# Fitting a nanobody to a winged helix-turn-helix

A hydrophobic patch bordered by charges poses a chemical problem: a binder has to cover the nonpolar side chains while accommodating neighbours that prefer water. On this winged helix-turn-helix protein from an uncultured archaeon, the site is mostly helical, with leucines, isoleucines and aromatic rings lying beside lysines and acidic residues. The structures here are modeled, so every effect on binding is a prediction.

Target sequence: MVLDKRRDKLEIIKSILSICKNDDATKTRIVYRANLNFKTAGIYLDWLINKGLIAKDENHFKLTTKGIELLSNLQDISPLFSEVF

Starting nanobody: EVQLVESGGGVVQPGGSLRLSCAASGFTVRDANMSWVRQAPGKGPEWVSWIFARVDVTFYADSVKGRFTISRDNSKNTLYLQMNSLRPEDTALYYCATDSGRRGGTFSSSQGTLVTVSS

Numbering is sequential along each chain and follows no antibody scheme. Each trial makes a replacement in the parent, the best design so far.

## CDR2 beside the target's Lys66

The first trial changes the binder's Val55 to Lys. The valine rests against the target's Lys66 and Glu69. The variant comes out far behind in the prediction, with no reliable placement on the target. There are no new contacts to interpret, but repulsion from Lys66 may outweigh any attraction to Glu69.

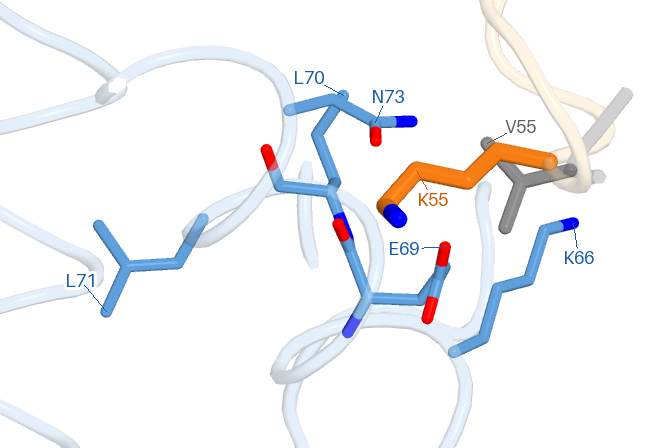
Val55 (gray) to Lys (orange), laid onto the parent's pose, with target Lys66, Glu69 and Leu70 in blue. Dashes in these pictures mark polar contacts in a single prediction; the discussion ignores those that don't recur across predictions.

Val55 to Arg puts a guanidinium group at the same spot by the target's Lys66 and Glu69. This too ranks far lower than the parent. Again the complex has no dependable pose, which strengthens the suspicion that positive charge is unwelcome here.

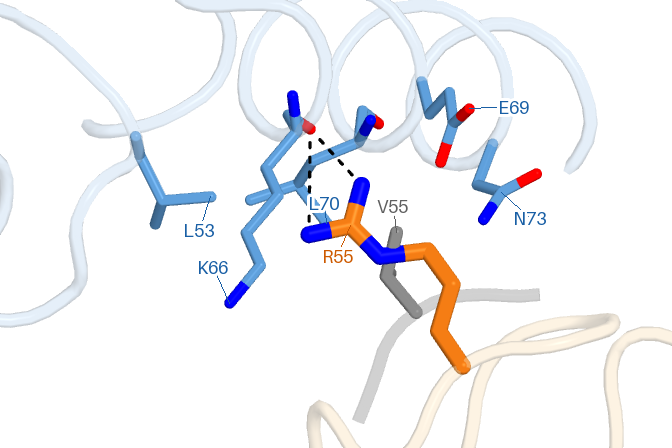
Val55 to Arg, with target Lys66, Glu69 and Leu70.

## The loops along the target's Asn73 and Leu80

In CDR3, Gly105 only grazes the target's Leu80. With Gly105 to Trp, the prediction is about level, and the glycine stays. The indole does lie against the target's Ile77 and Leu80, but binder Arg54 stops packing against target Glu69, so gains and losses may cancel.

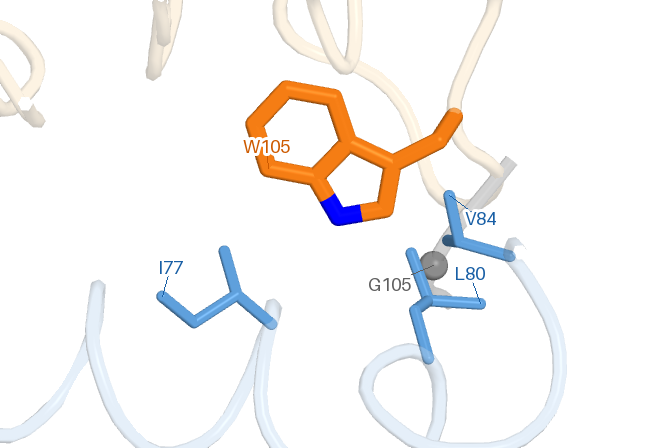
Gly105 to Trp, with the parent laid onto the new pose beside target Ile77, Leu80 and Val84.

Ala53 to Asp alters a CDR2 residue whose backbone hydrogen-bonds to the target's Asn73. The variant ranks lower. Aspartate still makes a hydrogen bond to Asn73, while binder Val57 loses touch with target Leu70. Perhaps that bond cannot repay the cost of drawing a carboxylate partly out of water.

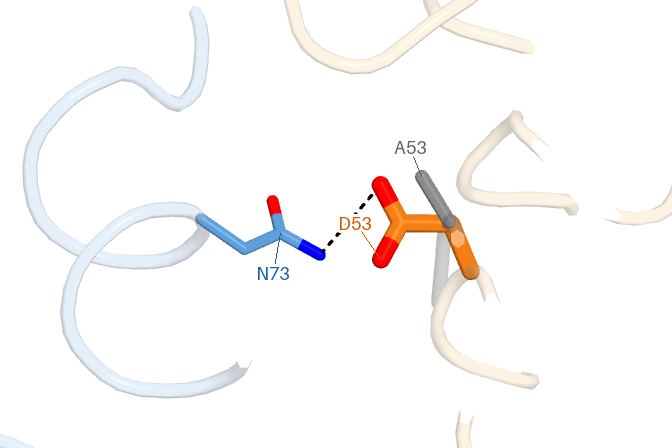
Ala53 to Asp, beside target Asn73.

Gly104 to Ala adds a methyl group to a binder residue with no persistent target contact. The ranking is essentially unchanged, and the starting design remains the parent. Alanine finds no steady partner either, which probably explains the indifference.

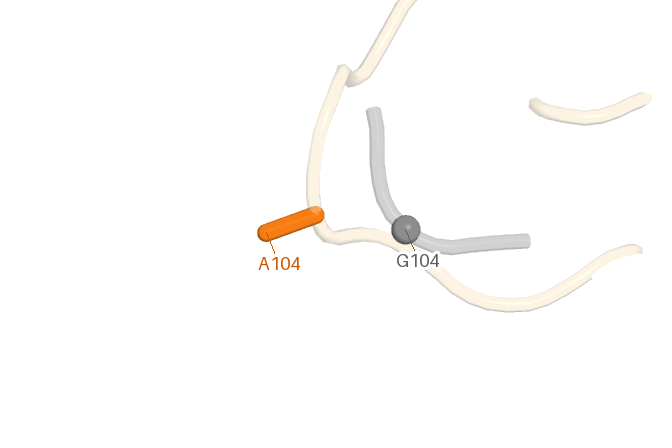
Gly104 to Ala, with no target residue near enough to draw.

## The nonpolar surface from the target's Leu70 to Leu10

Val55 to Met lengthens the binder side chain that meets the target's Lys66 and Glu69. It comes out ahead in the prediction and becomes the parent. Methionine keeps those contacts and reaches target Leu70, while binder Asn33 and Phe52 now pack against target Asn73. Lysine and arginine are also long, so the advantage seems to be reach without charge.

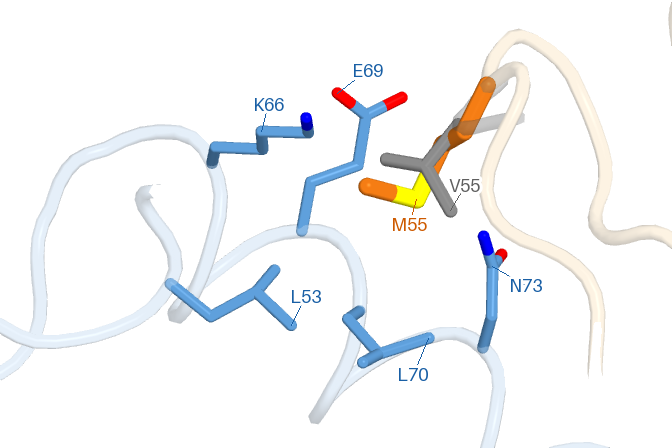
Val55 to Met, with target Lys66, Glu69 and Leu70.

In this parent, Phe59 lies against the target's Lys9, Leu10, Ile13 and Trp47. Changing Phe59 to Met ranks higher, and the replacement is carried forward. Methionine retains Leu10, Ile13 and Trp47 as partners, and binder Lys65 no longer sits close to target Lys9. A flexible chain may fit this surface better than a rigid ring, and separating the like charges may also help.

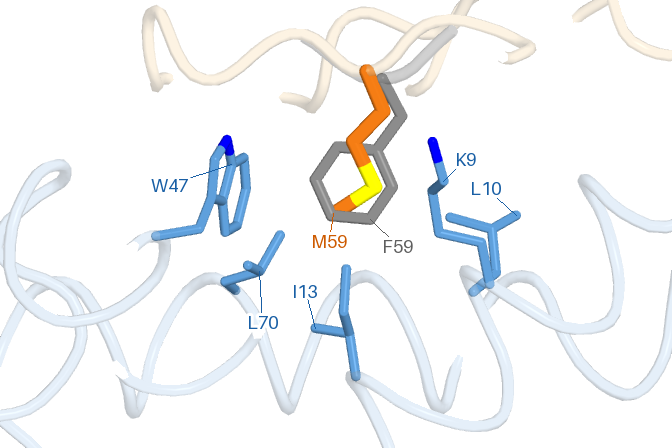
Phe59 to Met, among target Lys9, Leu10, Ile13 and Trp47.

## CDR1 and CDR2 around the target's Leu70 and Asn73

Asn33 to Pro changes a CDR1 residue that leans on the target's Asn73 and Ile77. The variant falls far behind in the prediction. Proline holds no steady contact, and the binder's own Trp47 loses target Phe85. Proline's constrained backbone may disturb the binding face beyond the position itself.

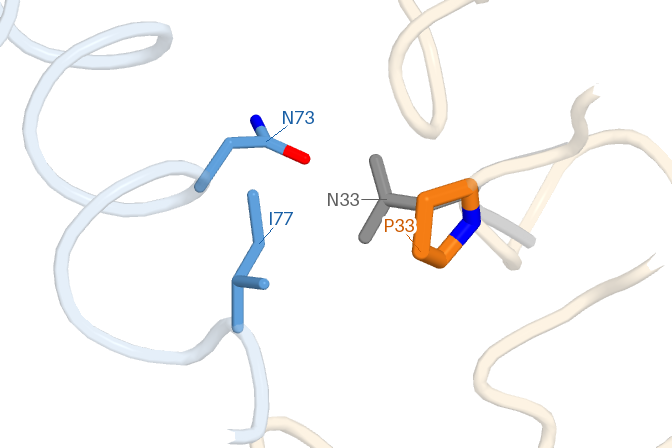
Asn33 to Pro, with target Asn73 and Ile77.

The binder's Phe52 covers the target's Leu70, Asn73 and Leu74, and Phe52 to Asn exchanges its ring for a small amide. This ranks far lower. No trustworthy pose emerges, plausibly because a short polar group cannot cover the leucines.

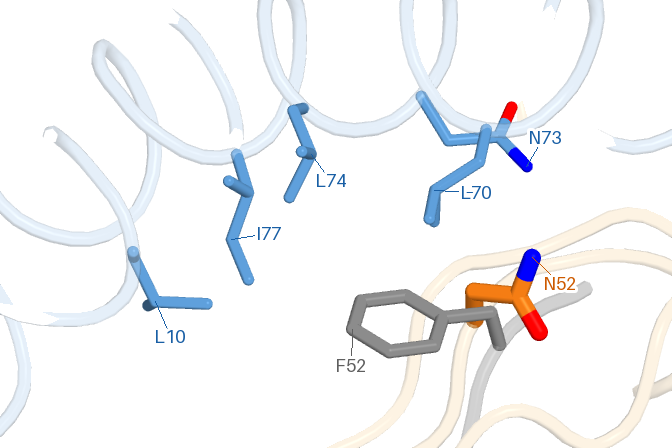
Phe52 to Asn, with target Leu70, Asn73 and Leu74.

Phe52 to Val offers the same target residues a small hydrophobic side chain. It comes out behind the parent in the prediction. Valine touches Leu70 and Asn73 but misses Leu74, and the pose shifts. Binder Trp50 picks up Leu74 and binder Asp56 forms a salt bridge with target Lys66, while binder Asn33 loses its packing. Together, these trials suggest that position 52 needs size as well as nonpolar character.

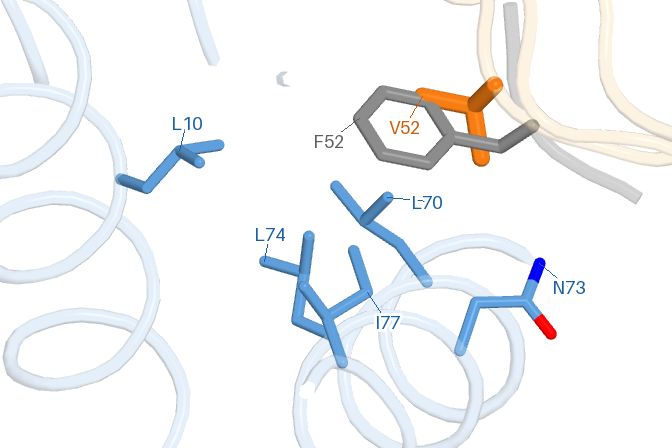
Phe52 to Val, with target Leu70, Asn73 and Leu74.

Val57 to Tyr enlarges a binder residue that touches the target's Leu70. The variant ranks lower. Tyrosine lies against target Lys51 instead. The target's Lys9 also loses its hydrogen bond to the backbone of binder Tyr60 and is again close to binder Lys65. The ring is probably too bulky for the valine's place.

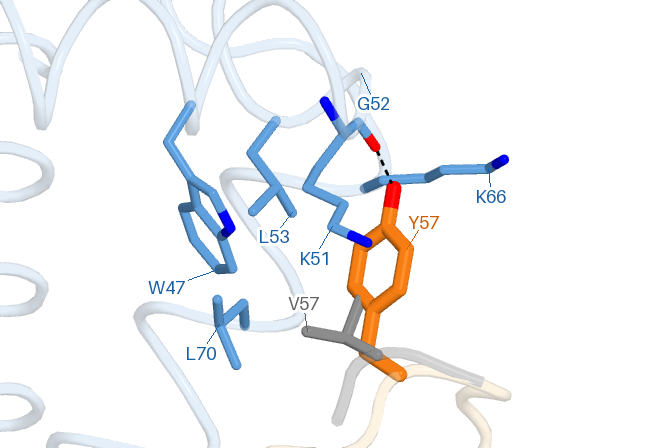
Val57 to Tyr, with target Lys51, Leu53 and Leu70.

Ala53 to Gln puts a longer, neutral side chain on the binder residue whose backbone bonds to target Asn73. The prediction leaves it far behind. The bond survives and glutamine packs against Asn73, but binder Asn33 loses its own contact there. The added bulk may displace a useful neighbour.

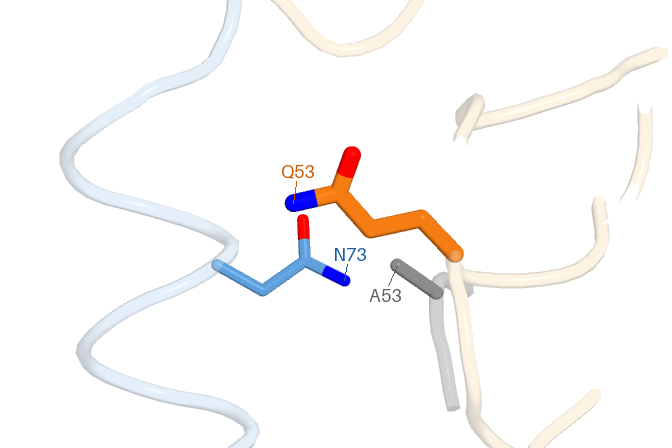
Ala53 to Gln, beside target Asn73.

Ala53 to Thr places a branched side chain beside that same backbone bond. It also ranks far lower. Threonine makes no lasting target contact, although binder Asn33 trades packing for a hydrogen bond to target Asn73. Branching so near the main chain may spoil the geometry that alanine allows.

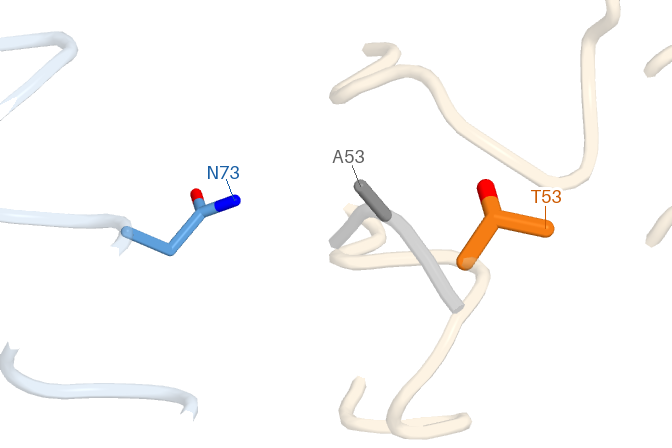
Ala53 to Thr, beside target Asn73.

Ala53 to Asp now recurs in the parent carrying Met55 and Met59, where the alanine backbone still bonds to target Asn73. This time it comes out far behind in the prediction. Aspartate scarcely reaches Asn73, and binder Trp47 loses target Phe85. Since charged and neutral replacements both fare poorly, limited room is a plausible common cause, though all of them are also more polar than alanine.

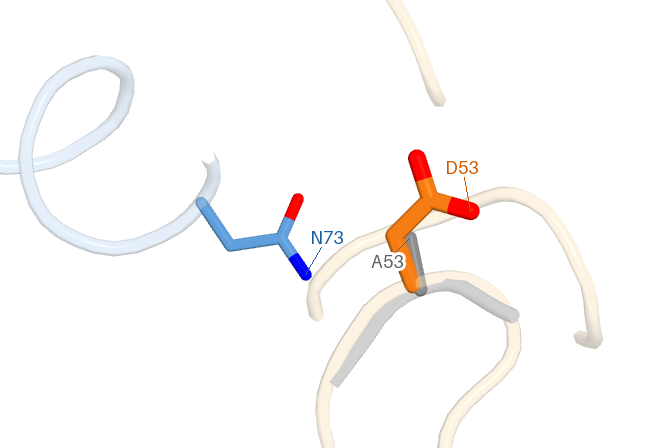
Ala53 to Asp, with target Asn73 alongside.

## CDR3 around the target's Asp76

Asp99 to Phe replaces a binder carboxylate that only brushes the target's Ile77. The variant ranks higher and becomes the parent. The ring settles against the target's Ile77, Pro79 and Leu80, a nonpolar surface that likely suits it better than an acid. Meanwhile, target Asp76 gives up its salt bridge with binder Arg103 and gains hydrogen bonds to binder Ser100 and, backbone to backbone, Gly101.

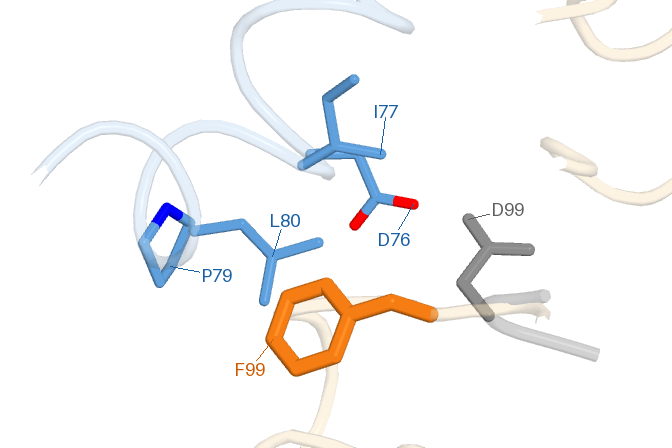
Asp99 to Phe, with target Asp76, Ile77, Pro79 and Leu80.

In this parent, Arg102 forms a salt bridge with the target's Asp76, and Arg102 to Gly removes that side chain entirely. The variant comes out ahead in the prediction and is kept. Glycine hardly touches Asp76, but binder Trp47 and Trp50 gain packing against target Phe81, and binder Phe52 reaches target Leu10. Some other packing is lost, including binder Phe99 against target Pro79. The local contacts do not explain the gain; a more flexible loop may let the aromatic residues seat better.

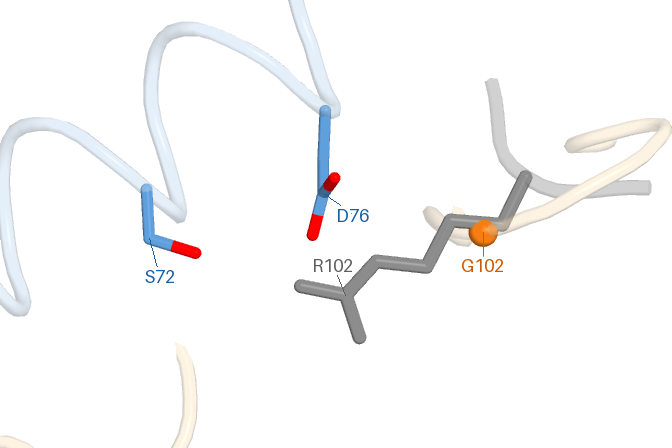
Arg102 to Gly, with target Ser72 and Asp76.

## The whole interface

The best design combines Val55 to Met, Phe59 to Met, Asp99 to Phe and Arg102 to Gly. It ranks far higher than the starting nanobody, and its interface is predicted with confidence.

Final sequence: EVQLVESGGGVVQPGGSLRLSCAASGFTVRDANMSWVRQAPGKGPEWVSWIFARMDVTMYADSVKGRFTISRDNSKNTLYLQMNSLRPEDTALYYCATFSGGRGGTFSSSQGTLVTVSS

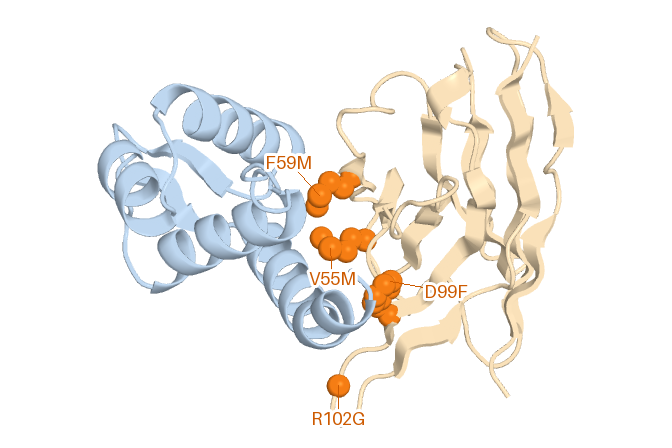
The final complex, with the target pale blue, the binder pale orange and side chains that differ from the start as orange spheres.

The predictions favor a binder with an aromatic centre. Its Phe52 covers the target's Leu10, Leu70, Leu74 and Ile77, while its Phe99, in the final model, meets the target's Ile77, Leu80, Val84 and Phe85. Binder Trp47 and Trp50, never varied here, pack against target Leu10 and Phe81. Around this centre, flexible nonpolar methionines are preferred at binder positions 55 and 59, and glycine over arginine at 102. Polar contacts complete the modeled interface: the binder's Ala53 backbone bonds to target Asn73, and its Tyr60 backbone and Asp62 engage target Lys9.

On the binder, the predictions argue against positive charge at 55, small side chains at 52, larger polar ones at 53, tyrosine in place of Val57 and proline in place of Asn33. They favor well-fitted coverage of the target's hydrophobic surface, even at the price of a salt bridge.